# Reading an Interface Residue by Residue: A Two-Helix Minibinder on a Bacterial Receiver Domain

The target is a bacterial response regulator with a CheY-like receiver domain; such domains commonly act as phosphorylation-controlled switches in signalling. The structures and binding effects described here were all computed, and none was measured in a laboratory.

Target sequence: MMENKKILIVDDEPPILRLLSQVFTKAGYEVFTAENARDALKIIEENNIMVMFFDLNMPVMNGMELCKRVKSIKPMSIIYAITGYASLFELSECLDVGFEDYFKKPVNVSTLLKTAESAFEKVNRWKKM

Starting binder sequence: NPPLTEEELEALQDRWRPILYRQNRARFASLGVHEPSPEHEAFIKREAEANIEGRVRKYRAEVAAAAQ

Co-folded model of the target and the binder:
């Protein structure tokens, strides 16, 4: 069975998008990038993307608001937060809006790669039920 | 900040649990399962508890690393 290996990265900093896009592309994923929530929503609408990484601190619509909206229309999606600040209290807020987990900047590439692999395994487990 | 006490960590887990159960039920609903079977309910709970266990393990590792 073919796996859906599409990843969306949303961050308003282009160097971060370029770095993460290169990392995930080299690992064999089909990578989509967006610099803001509006473009992210369009990409999500046009593509069946199950695994996503959102920066929390974005202008106009932040990553919390974006995650809440995406989870309301696509509950099967697995969405991770990337943040410059992290605590267990902030994690509880991330969970409440629908994030699967959070990661502190600067991001650890090997951690993100393991996370993506785990996320697709989770999607497969749920589909087999 | 000092590490969480075991009581505080357990309280966070109790706060996370209903959130994760709700999210996992929504996942099955999106797959067309609107009346979950006992097997689906067991899976929902098992996945949520595994998630909580992983977060606690990650936290304890971070505390241990910071203590060095």
């Amino acid at each position: 069975m073919m796996e859906n290996k599409k990843i969306l990265i949303v961050d308003d900093e282009p160097p971060i998008l370029r770095l993460l896009s290169q990392v995930f592309t080299k690992a064999g994923y089909e990578v989509f990038t967006a610099e803001n929530a509006r473009d992210a929503l369009k990409i999500i609408e046009e593509n069946n993307i199950m695994v996503m990484f959102f920066d929390l601190n974005m202008p106009v619509m932040n990553g919390m608001e974006l995650c809440k909206r995406v989870k309301s229309i696509k509950p099967m999606s697995i969405i991770y937060a990337i943040t410059g600040y992290a605590s267990l209290f902030e994690l509880s807020e991330c969970l409440d809006v629908g994030f699967e987990d959070y990661f502190k900047k600067p991001v650890n590439v090997s951690t993100l790669l393991k996370t993506a692999e785990s996320a697709f395994e989770k999607v497969n487990r749920w589909k087999k039920m | 900040n000092p590490p969480l006490t075991e009581e505080e960590l357990e309280a966070l887990q109790d706060r996370w649990r209903p959130i994760l159960y709700r999210q996992n039920r929504a996942r099955f609903a999106s797959l067309g399962v609107h009346e979950p079977s006992p097997e689906h309910e067991a899976f929902i709970k098992r996945e949520a508890e595994a998630n909580i266990e992983g977060r606690v393990r990650k936290y304890r590792a971070e505390v241990a690393a910071a203590a060095q």

The starting design was a minibinder of 68 residues that placed two helices against the target. Near the start of its first helix, Leu12 and Trp16 lay against Leu88 on a target helix, and Trp16 also reached Leu91, Ser92 and Leu95. Further along, Gln23 hydrogen-bonded to the backbone of Leu95, while Arg27 and Phe28 met Trp126 on another target helix. Arg27 also paired with Glu100, although two target lysines, Lys71 and Lys122, stood nearby.

The second helix ran past the end of the target chain and back towards its loops. Phe43 touched Arg125, Trp126 and Met129; Glu47 formed a salt bridge with Arg125; Asn51 hydrogen-bonded to Glu100; and Arg55 and Lys58 both paired with Asp101. The substitutions below were tried in order, each on the working design, meaning the best design up to that point.

## 1. E47W

For the E47W variant, the interface with the target was predicted to bind worse. Glu47, on the binder's second helix, had formed a salt bridge with the target's Arg125 and rested against Trp126. Trp47 lay against Lys122 and Arg125 instead, and Asn51 lost its hydrogen bond to Glu100. A likely reason is that an uncharged ring could not replace the acid's attraction to Arg125. The working design kept Glu47.

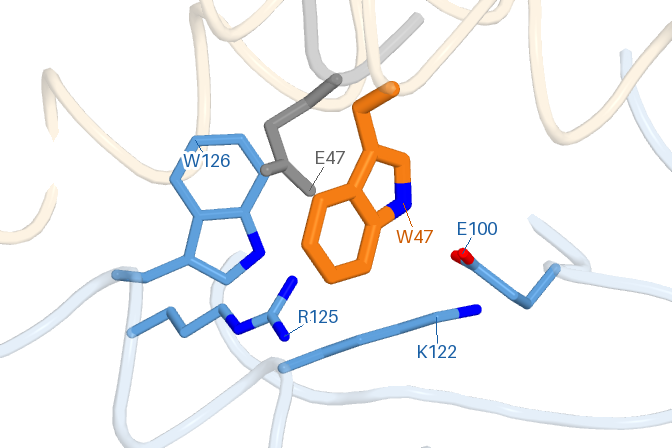
The E47W substitution, with the old side chain in gray, the new one in orange and the target's Glu100, Lys122, Arg125 and Trp126 in blue. In every panel, a dashed line is a polar contact in that particular model; some don't hold up in repeat predictions, and the text doesn't count them.

## 2. L9H and R27S

In terms of binding, L9H with R27S was a predicted step backward from the working design. Leu9 had only grazed the target's Leu88, and His9 made no lasting contact. Arg27 had touched Met76 and Trp126, paired with Glu100 and hydrogen-bonded to the backbone of Pro75. Ser27 kept the Pro75 bond and the Trp126 contact but lost Met76 and Glu100. The short serine probably covered too little of this surface, though the two substitutions were not separated. Neither was kept.

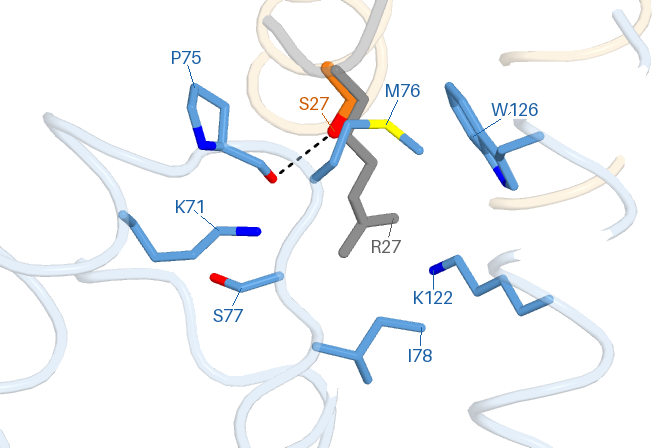
The R27S substitution, shown with the target's Lys71, Pro75, Met76, Ser77, Ile78, Lys122 and Trp126.

## 3. R27I

When R27I was introduced into the working design, what the model showed was steady binding. Ile27 gave up arginine's salt bridge with the target's Glu100 and its hydrogen bond to the backbone of Pro75. It also removed a positive charge from the neighborhood of Lys71 and Lys122. The new side chain touched Pro75, Met76 and Trp126, so nonpolar contact may have offset the lost polar bonds. With no predicted gain, Arg27 stayed.

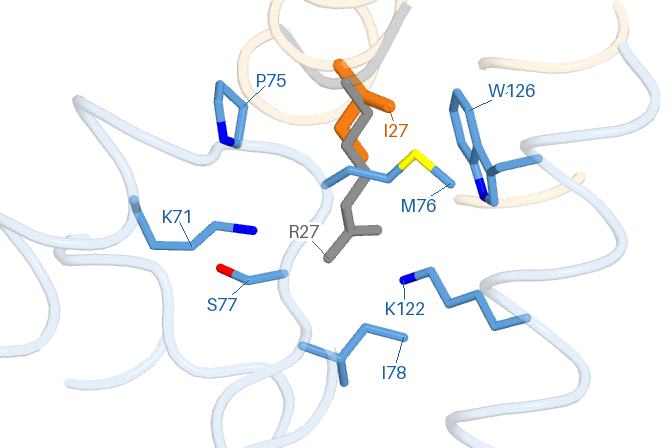
The R27I substitution, shown with the target's Lys71, Pro75, Met76, Ser77, Ile78, Lys122 and Trp126.

## 4. R27L

R27L, set against the working design, was predicted to be equivalent. Leu27 met the same three target residues that isoleucine had reached: Pro75, Met76 and Trp126. It too lost the salt bridge with Glu100. Elsewhere, Glu47 gained a hydrogen bond to Trp126, while Ile19 lost its contact with Asp96. The same trade of charge for nonpolar contact probably applied here. Arg27 again remained in the working design.

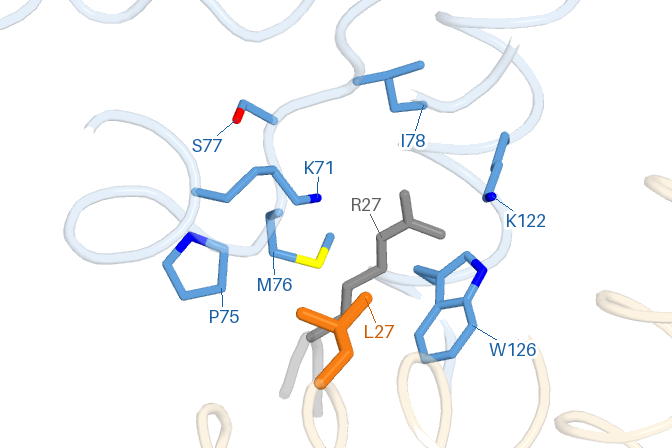
The R27L substitution, shown with the target's Lys71, Pro75, Met76, Ser77, Ile78, Lys122 and Trp126.

## 5. E39D

For the E39D variant, the interface with the target was predicted to bind no differently. Glu39, at the start of the binder's second helix, had rested against the target's Met129. Asp39 carried the same charge on a shorter side chain and only brushed that methionine. The weakened contact apparently mattered little, perhaps because an acid gains little from a nonpolar neighbor. Glu39 was retained.

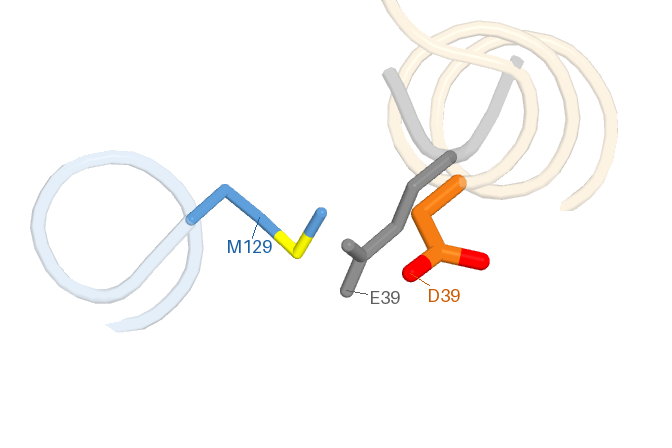
The E39D substitution, shown with the target's Met129.

## 6. Q23N and N24V

In terms of binding, Q23N with N24V was a predicted step backward from the working design. Asn23 preserved glutamine's hydrogen bond to the backbone of the target's Leu95. Val24, however, lost the contact that Asn24 had made with Trp126. On the second helix, Glu47 lost its contact with Trp126, Asn51 its hydrogen bond to Glu100, and Lys58 its salt bridge with Asp101. These losses are consistent with the result, but they do not show which substitution was responsible. Both were dropped.

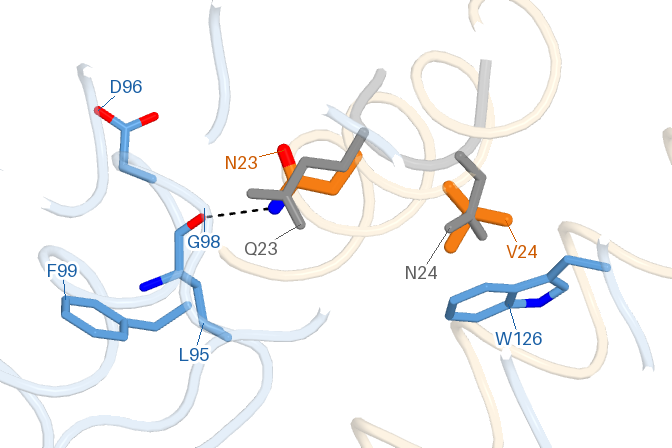
The Q23N and N24V substitutions, shown with the target's Leu95, Asp96, Gly98, Phe99 and Trp126.

## 7. L31A and H40I

When L31A and H40I were introduced together, what the model showed was looser binding. Leu31, near the end of the first helix, had covered the target's Met76; Ala31 had no lasting contact. His40 had rested against Met129, which Ile40 only grazed. Arg15 gained a contact with Ser92, but this did not rescue the variant. The loss of nonpolar surface at position 31 is a plausible contributor, although the pair was tested only as a unit. The working design did not change.

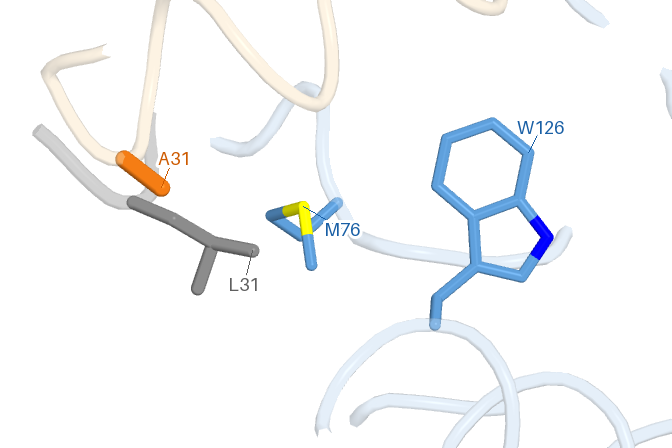
The L31A substitution, shown with the target's Met76 and Trp126.

## 8. Y21E and Q23H

Y21E with Q23H, set against the working design, was predicted to be better. Position 21 made no lasting contact with the target before or after the change. At position 23, glutamine had hydrogen-bonded to the backbone of Leu95. His23 bonded to the backbone of both Leu95 and Asp96 and also touched Gly98. The added contacts make histidine the more visible candidate for the gain, but a contribution from Glu21 cannot be excluded. Both substitutions were carried forward.

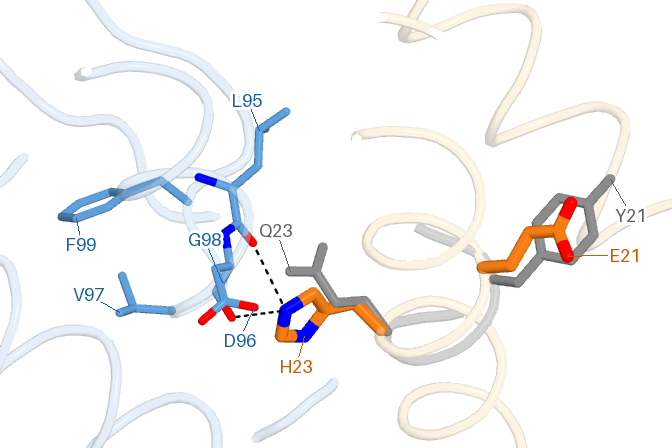
The Y21E and Q23H substitutions, shown with the target's Leu95, Asp96, Val97, Gly98 and Phe99.

## 9. E47K

For the E47K variant, the interface with the target was predicted to bind worse. Lys47 still touched the target's Trp126, but it set a positive charge near Arg125, where glutamate had formed a salt bridge. Asn51 also lost its hydrogen bond to the backbone of Glu100. New contacts from Leu31 to Lys127 and from His40 to the backbone of Met129 did not compensate. Repulsion between like charges is the likely reason. Glu47 stayed in place.

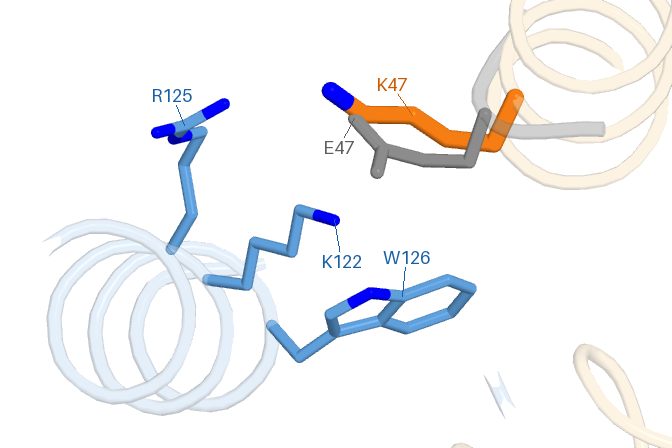
The E47K substitution, shown with the target's Lys122, Arg125 and Trp126.

## 10. F28L

In terms of binding, F28L was a predicted improvement over the working design. Phe28, on the first helix, had touched the target's Trp126 and Met129. Leu28 kept the contact with Trp126 but not the one with Met129, and Glu39 also lost its contact with Met129. The listed contacts therefore do not explain the gain; a smaller nonpolar side chain may simply have suited the space better. Leu28 joined the working design, alongside Glu21 and His23.

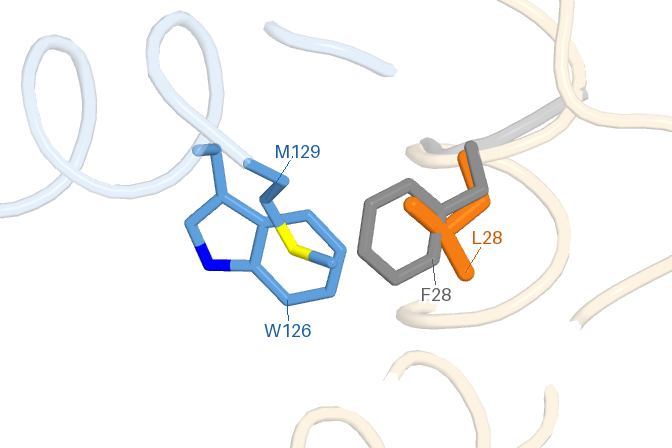
The F28L substitution, shown with the target's Trp126 and Met129.

## 11. H23Y

When H23Y was introduced, what the model showed was looser binding. Tyr23 gained local contacts, touching the target's Lys71, Val97 and Gly98 and hydrogen-bonding to the backbone of Asp96, Val97 and Gly98. Yet Leu12 and Trp16 both lost contact with Leu88, and Trp16 lost its hydrogen bond to Ser92. The larger side chain may have gained its own contacts at the expense of others along the helix. His23 was kept.

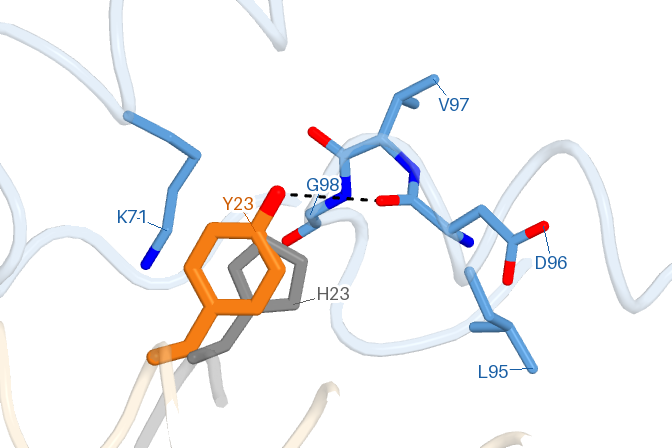
The H23Y substitution, shown with the target's Lys71, Leu95, Asp96, Val97 and Gly98.

## 12. I19V and K58R

I19V with K58R, set against the working design, was predicted to be worse. Val19 held on to the target's Leu95 but lost isoleucine's contact with Asp96. Arg58 retained lysine's salt bridge with Asp101 and added a hydrogen bond to the backbone of Tyr102. Meanwhile, the salt bridge to Asp96 passed from Arg22 to Arg15. The smaller valine may have left the first helix less well seated, but the pair does not isolate either effect. Ile19 and Lys58 were both retained.

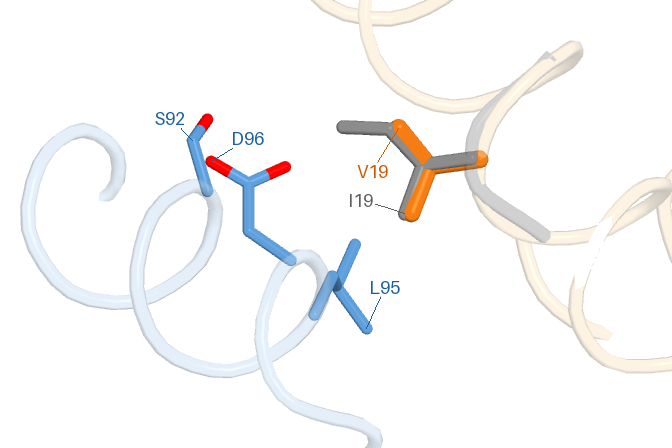
The I19V substitution, shown with the target's Ser92, Leu95 and Asp96.

## 13. S30D

For the S30D variant, the interface with the target was predicted to bind no differently. Ser30 had rested against the target's Pro75; Asp30 touched both Pro75 and Met76. Ala26 gained a contact with Pro75, and Glu47 a hydrogen bond to Trp126. These additions brought no predicted benefit, possibly because a charged side chain gains little beside nonpolar residues. The working design kept Ser30.

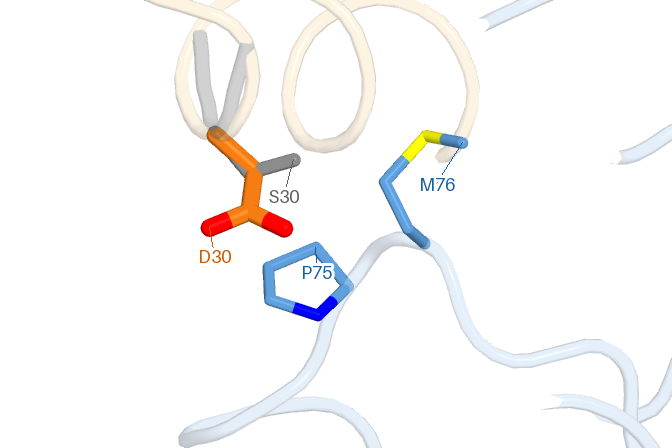
The S30D substitution, shown with the target's Pro75 and Met76.

## 14. R22Q

In terms of binding, R22Q was a large predicted step backward from the working design. Arg22, on the first helix, had formed a salt bridge with the target's Asp96. Gln22 was polar but uncharged, and it made no lasting contact. Arg15 formed a salt bridge with Asp96 in its place, yet the predicted loss remained large. This suggests that positive charge was needed at position 22 itself. Arg22 was kept.

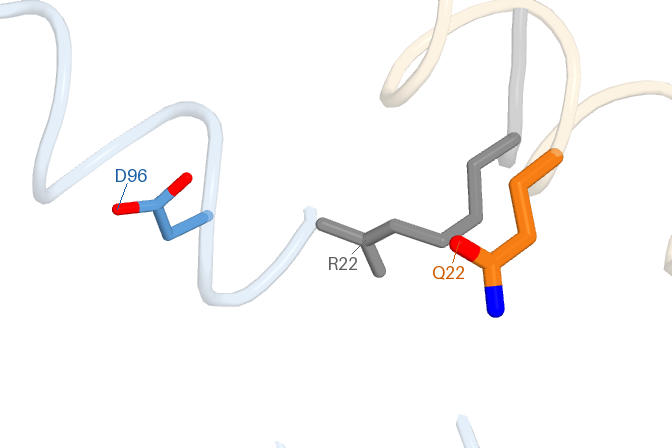
The R22Q substitution, shown with the target's Asp96.

## 15. R22M

When R22M was introduced, what the model showed was much looser binding. Met22, like the glutamine before it, had no lasting contact with the target and could not pair with Asp96. Lys58 gained a hydrogen bond to the backbone of Tyr102, which did not make up the deficit. Methionine is long and flexible but uncharged, so the result again points to the value of arginine's charge. The working design was unchanged.

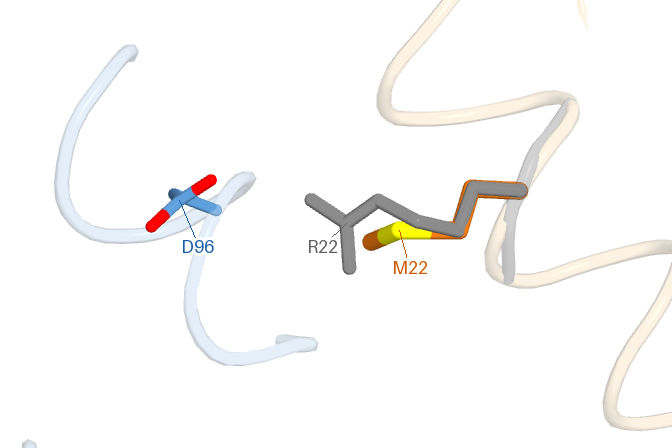
The R22M substitution, shown with the target's Asp96.

## 16. L28N

L28N, set against the working design, was predicted to be far worse. Leu28 had rested against the target's Trp126. Asn28 lost that contact and merely grazed Met129. Nearby, Asn24 also came away from Trp126, and Arg27 lost its salt bridge with Glu100. A polar side chain was probably a poor partner for this largely nonpolar patch. Leu28 remained.

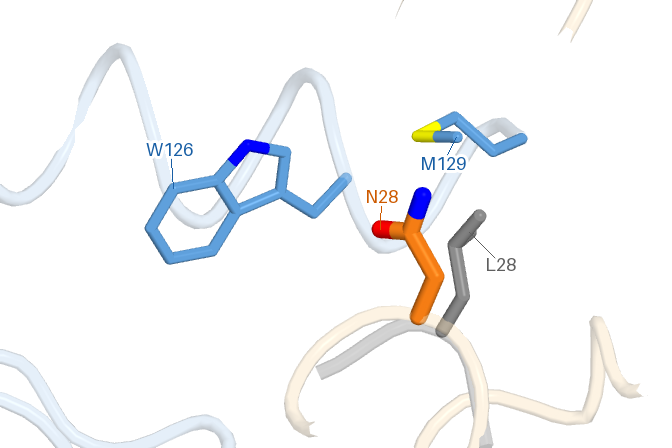
The L28N substitution, shown with the target's Trp126 and Met129.

## 17. R27Y

For the R27Y variant, the interface with the target was predicted to bind far worse. Tyr27 still touched the target's Met76 and Trp126, but it lost arginine's salt bridge with Glu100, and Leu31 lost its contact with Met76. The missing salt bridge is not a sufficient explanation, because isoleucine and leucine had lost it without a predicted penalty, albeit in an earlier background. The bulk of the aromatic ring may have been the problem. Arg27 was retained.

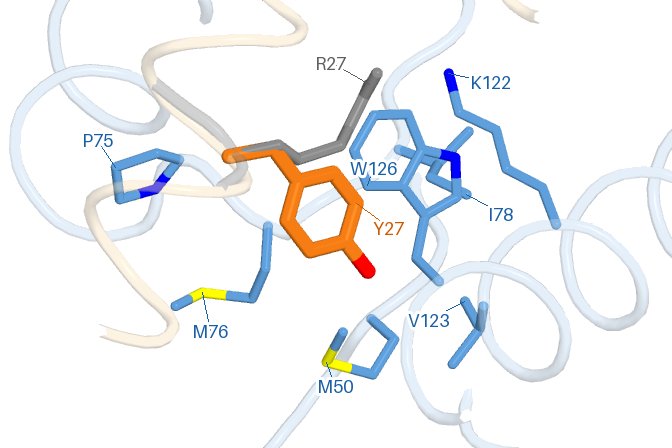
The R27Y substitution, shown with the target's Met50, Pro75, Met76, Ile78, Lys122, Val123 and Trp126.

## 18. N51H

In terms of binding, N51H was a predicted improvement over the working design. Asn51, on the second helix, had hydrogen-bonded to both the backbone and the side chain of the target's Glu100. His51 kept the backbone bond and lay against the glutamate. Leu4 also gained a contact with Phe89, and Glu47 a hydrogen bond to Trp126, while Leu20 lost its contact with Leu95. Histidine's larger side chain may have covered Glu100 more fully. The substitution was carried forward.

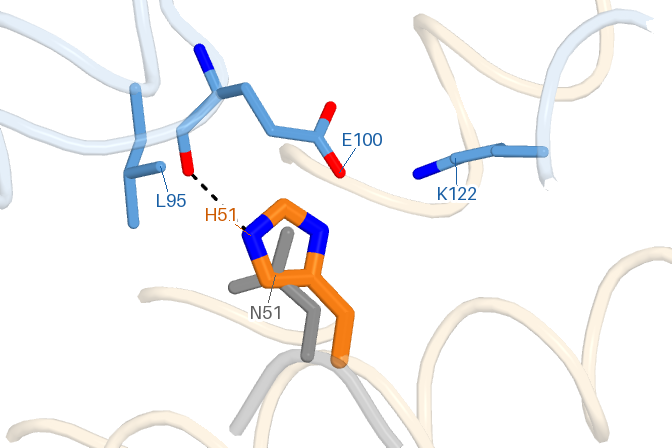
The N51H substitution, shown with the target's Leu95, Glu100 and Lys122.

## 19. H23R and E47M

When H23R and E47M were introduced together, what the model showed was much looser binding. Arg23 gained a salt bridge with the target's Glu100 and hydrogen bonds to the backbone of Gly98 and Phe99, but it lay close to the like-charged Lys71. Met47 still touched Arg125 and Trp126 while losing glutamate's salt bridge and hydrogen bond. The missing acid probably contributed, although the pair leaves the shares unresolved. Neither substitution was kept.

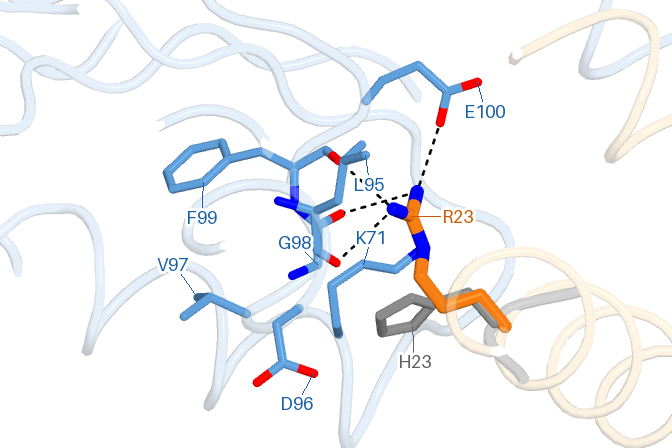
The H23R substitution, shown with the target's Lys71, Leu95, Asp96, Val97, Gly98, Phe99 and Glu100.

## The final design

The best design overall was therefore the one reached with N51H. It differed from the starting design by Y21E, Q23H, F28L and N51H, and was predicted to bind far better.

Final binder sequence: NPPLTEEELEALQDRWRPILERHNRARLASLGVHEPSPEHEAFIKREAEAHIEGRVRKYRAEVAAAAQ

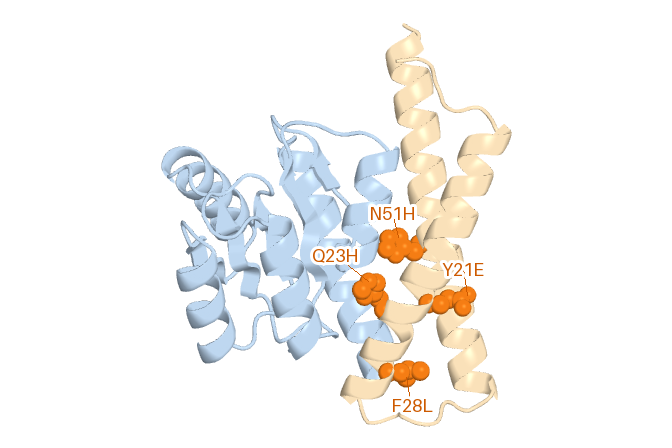
The whole final complex, with the target in pale blue, the binder in pale orange and the side chains that differ from the starting design as orange spheres.

## What this target wants from a binder

The predictions favor a first helix that combines nonpolar contact with well-placed charge. Leu12, Trp16 and Ile19 lie along the target's Leu88 to Asp96 stretch. Arginine at position 22 has the clearest support there: both uncharged replacements were predicted to be far worse, even when Arg15 paired with Asp96 instead.

Position 23 favors a side chain that can hydrogen-bond to the target's backbone around Leu95 and Asp96 without excessive bulk. Histidine served best in the models, though it arrived with Y21E. Tyrosine gained contacts of its own and still fared worse, a reminder that more contacts at one residue need not mean a better interface.

Around Trp126, position 28 favors a modest nonpolar side chain: leucine was preferred to phenylalanine, and asparagine was strongly disfavored. Position 27 tolerated arginine, isoleucine and leucine, but not tyrosine; serine also fared worse, in company with L9H. Leu31 probably helps by covering Met76, but its replacement was tested only alongside H40I.

On the second helix, position 47 favors an acid facing Arg125. Tryptophan and lysine were each predicted to be worse, and methionine failed in a pair. Histidine is favored at position 51, beside Glu100, while Arg55 and Lys58 supply positive charge to Asp101. Positions 30 and 39 appear more forgiving, at least towards the aspartate tried at each.

The substitutions to avoid are those that remove the charge at 22, reverse it at 47, place a polar side chain at 28, or add aromatic bulk at 23 or 27.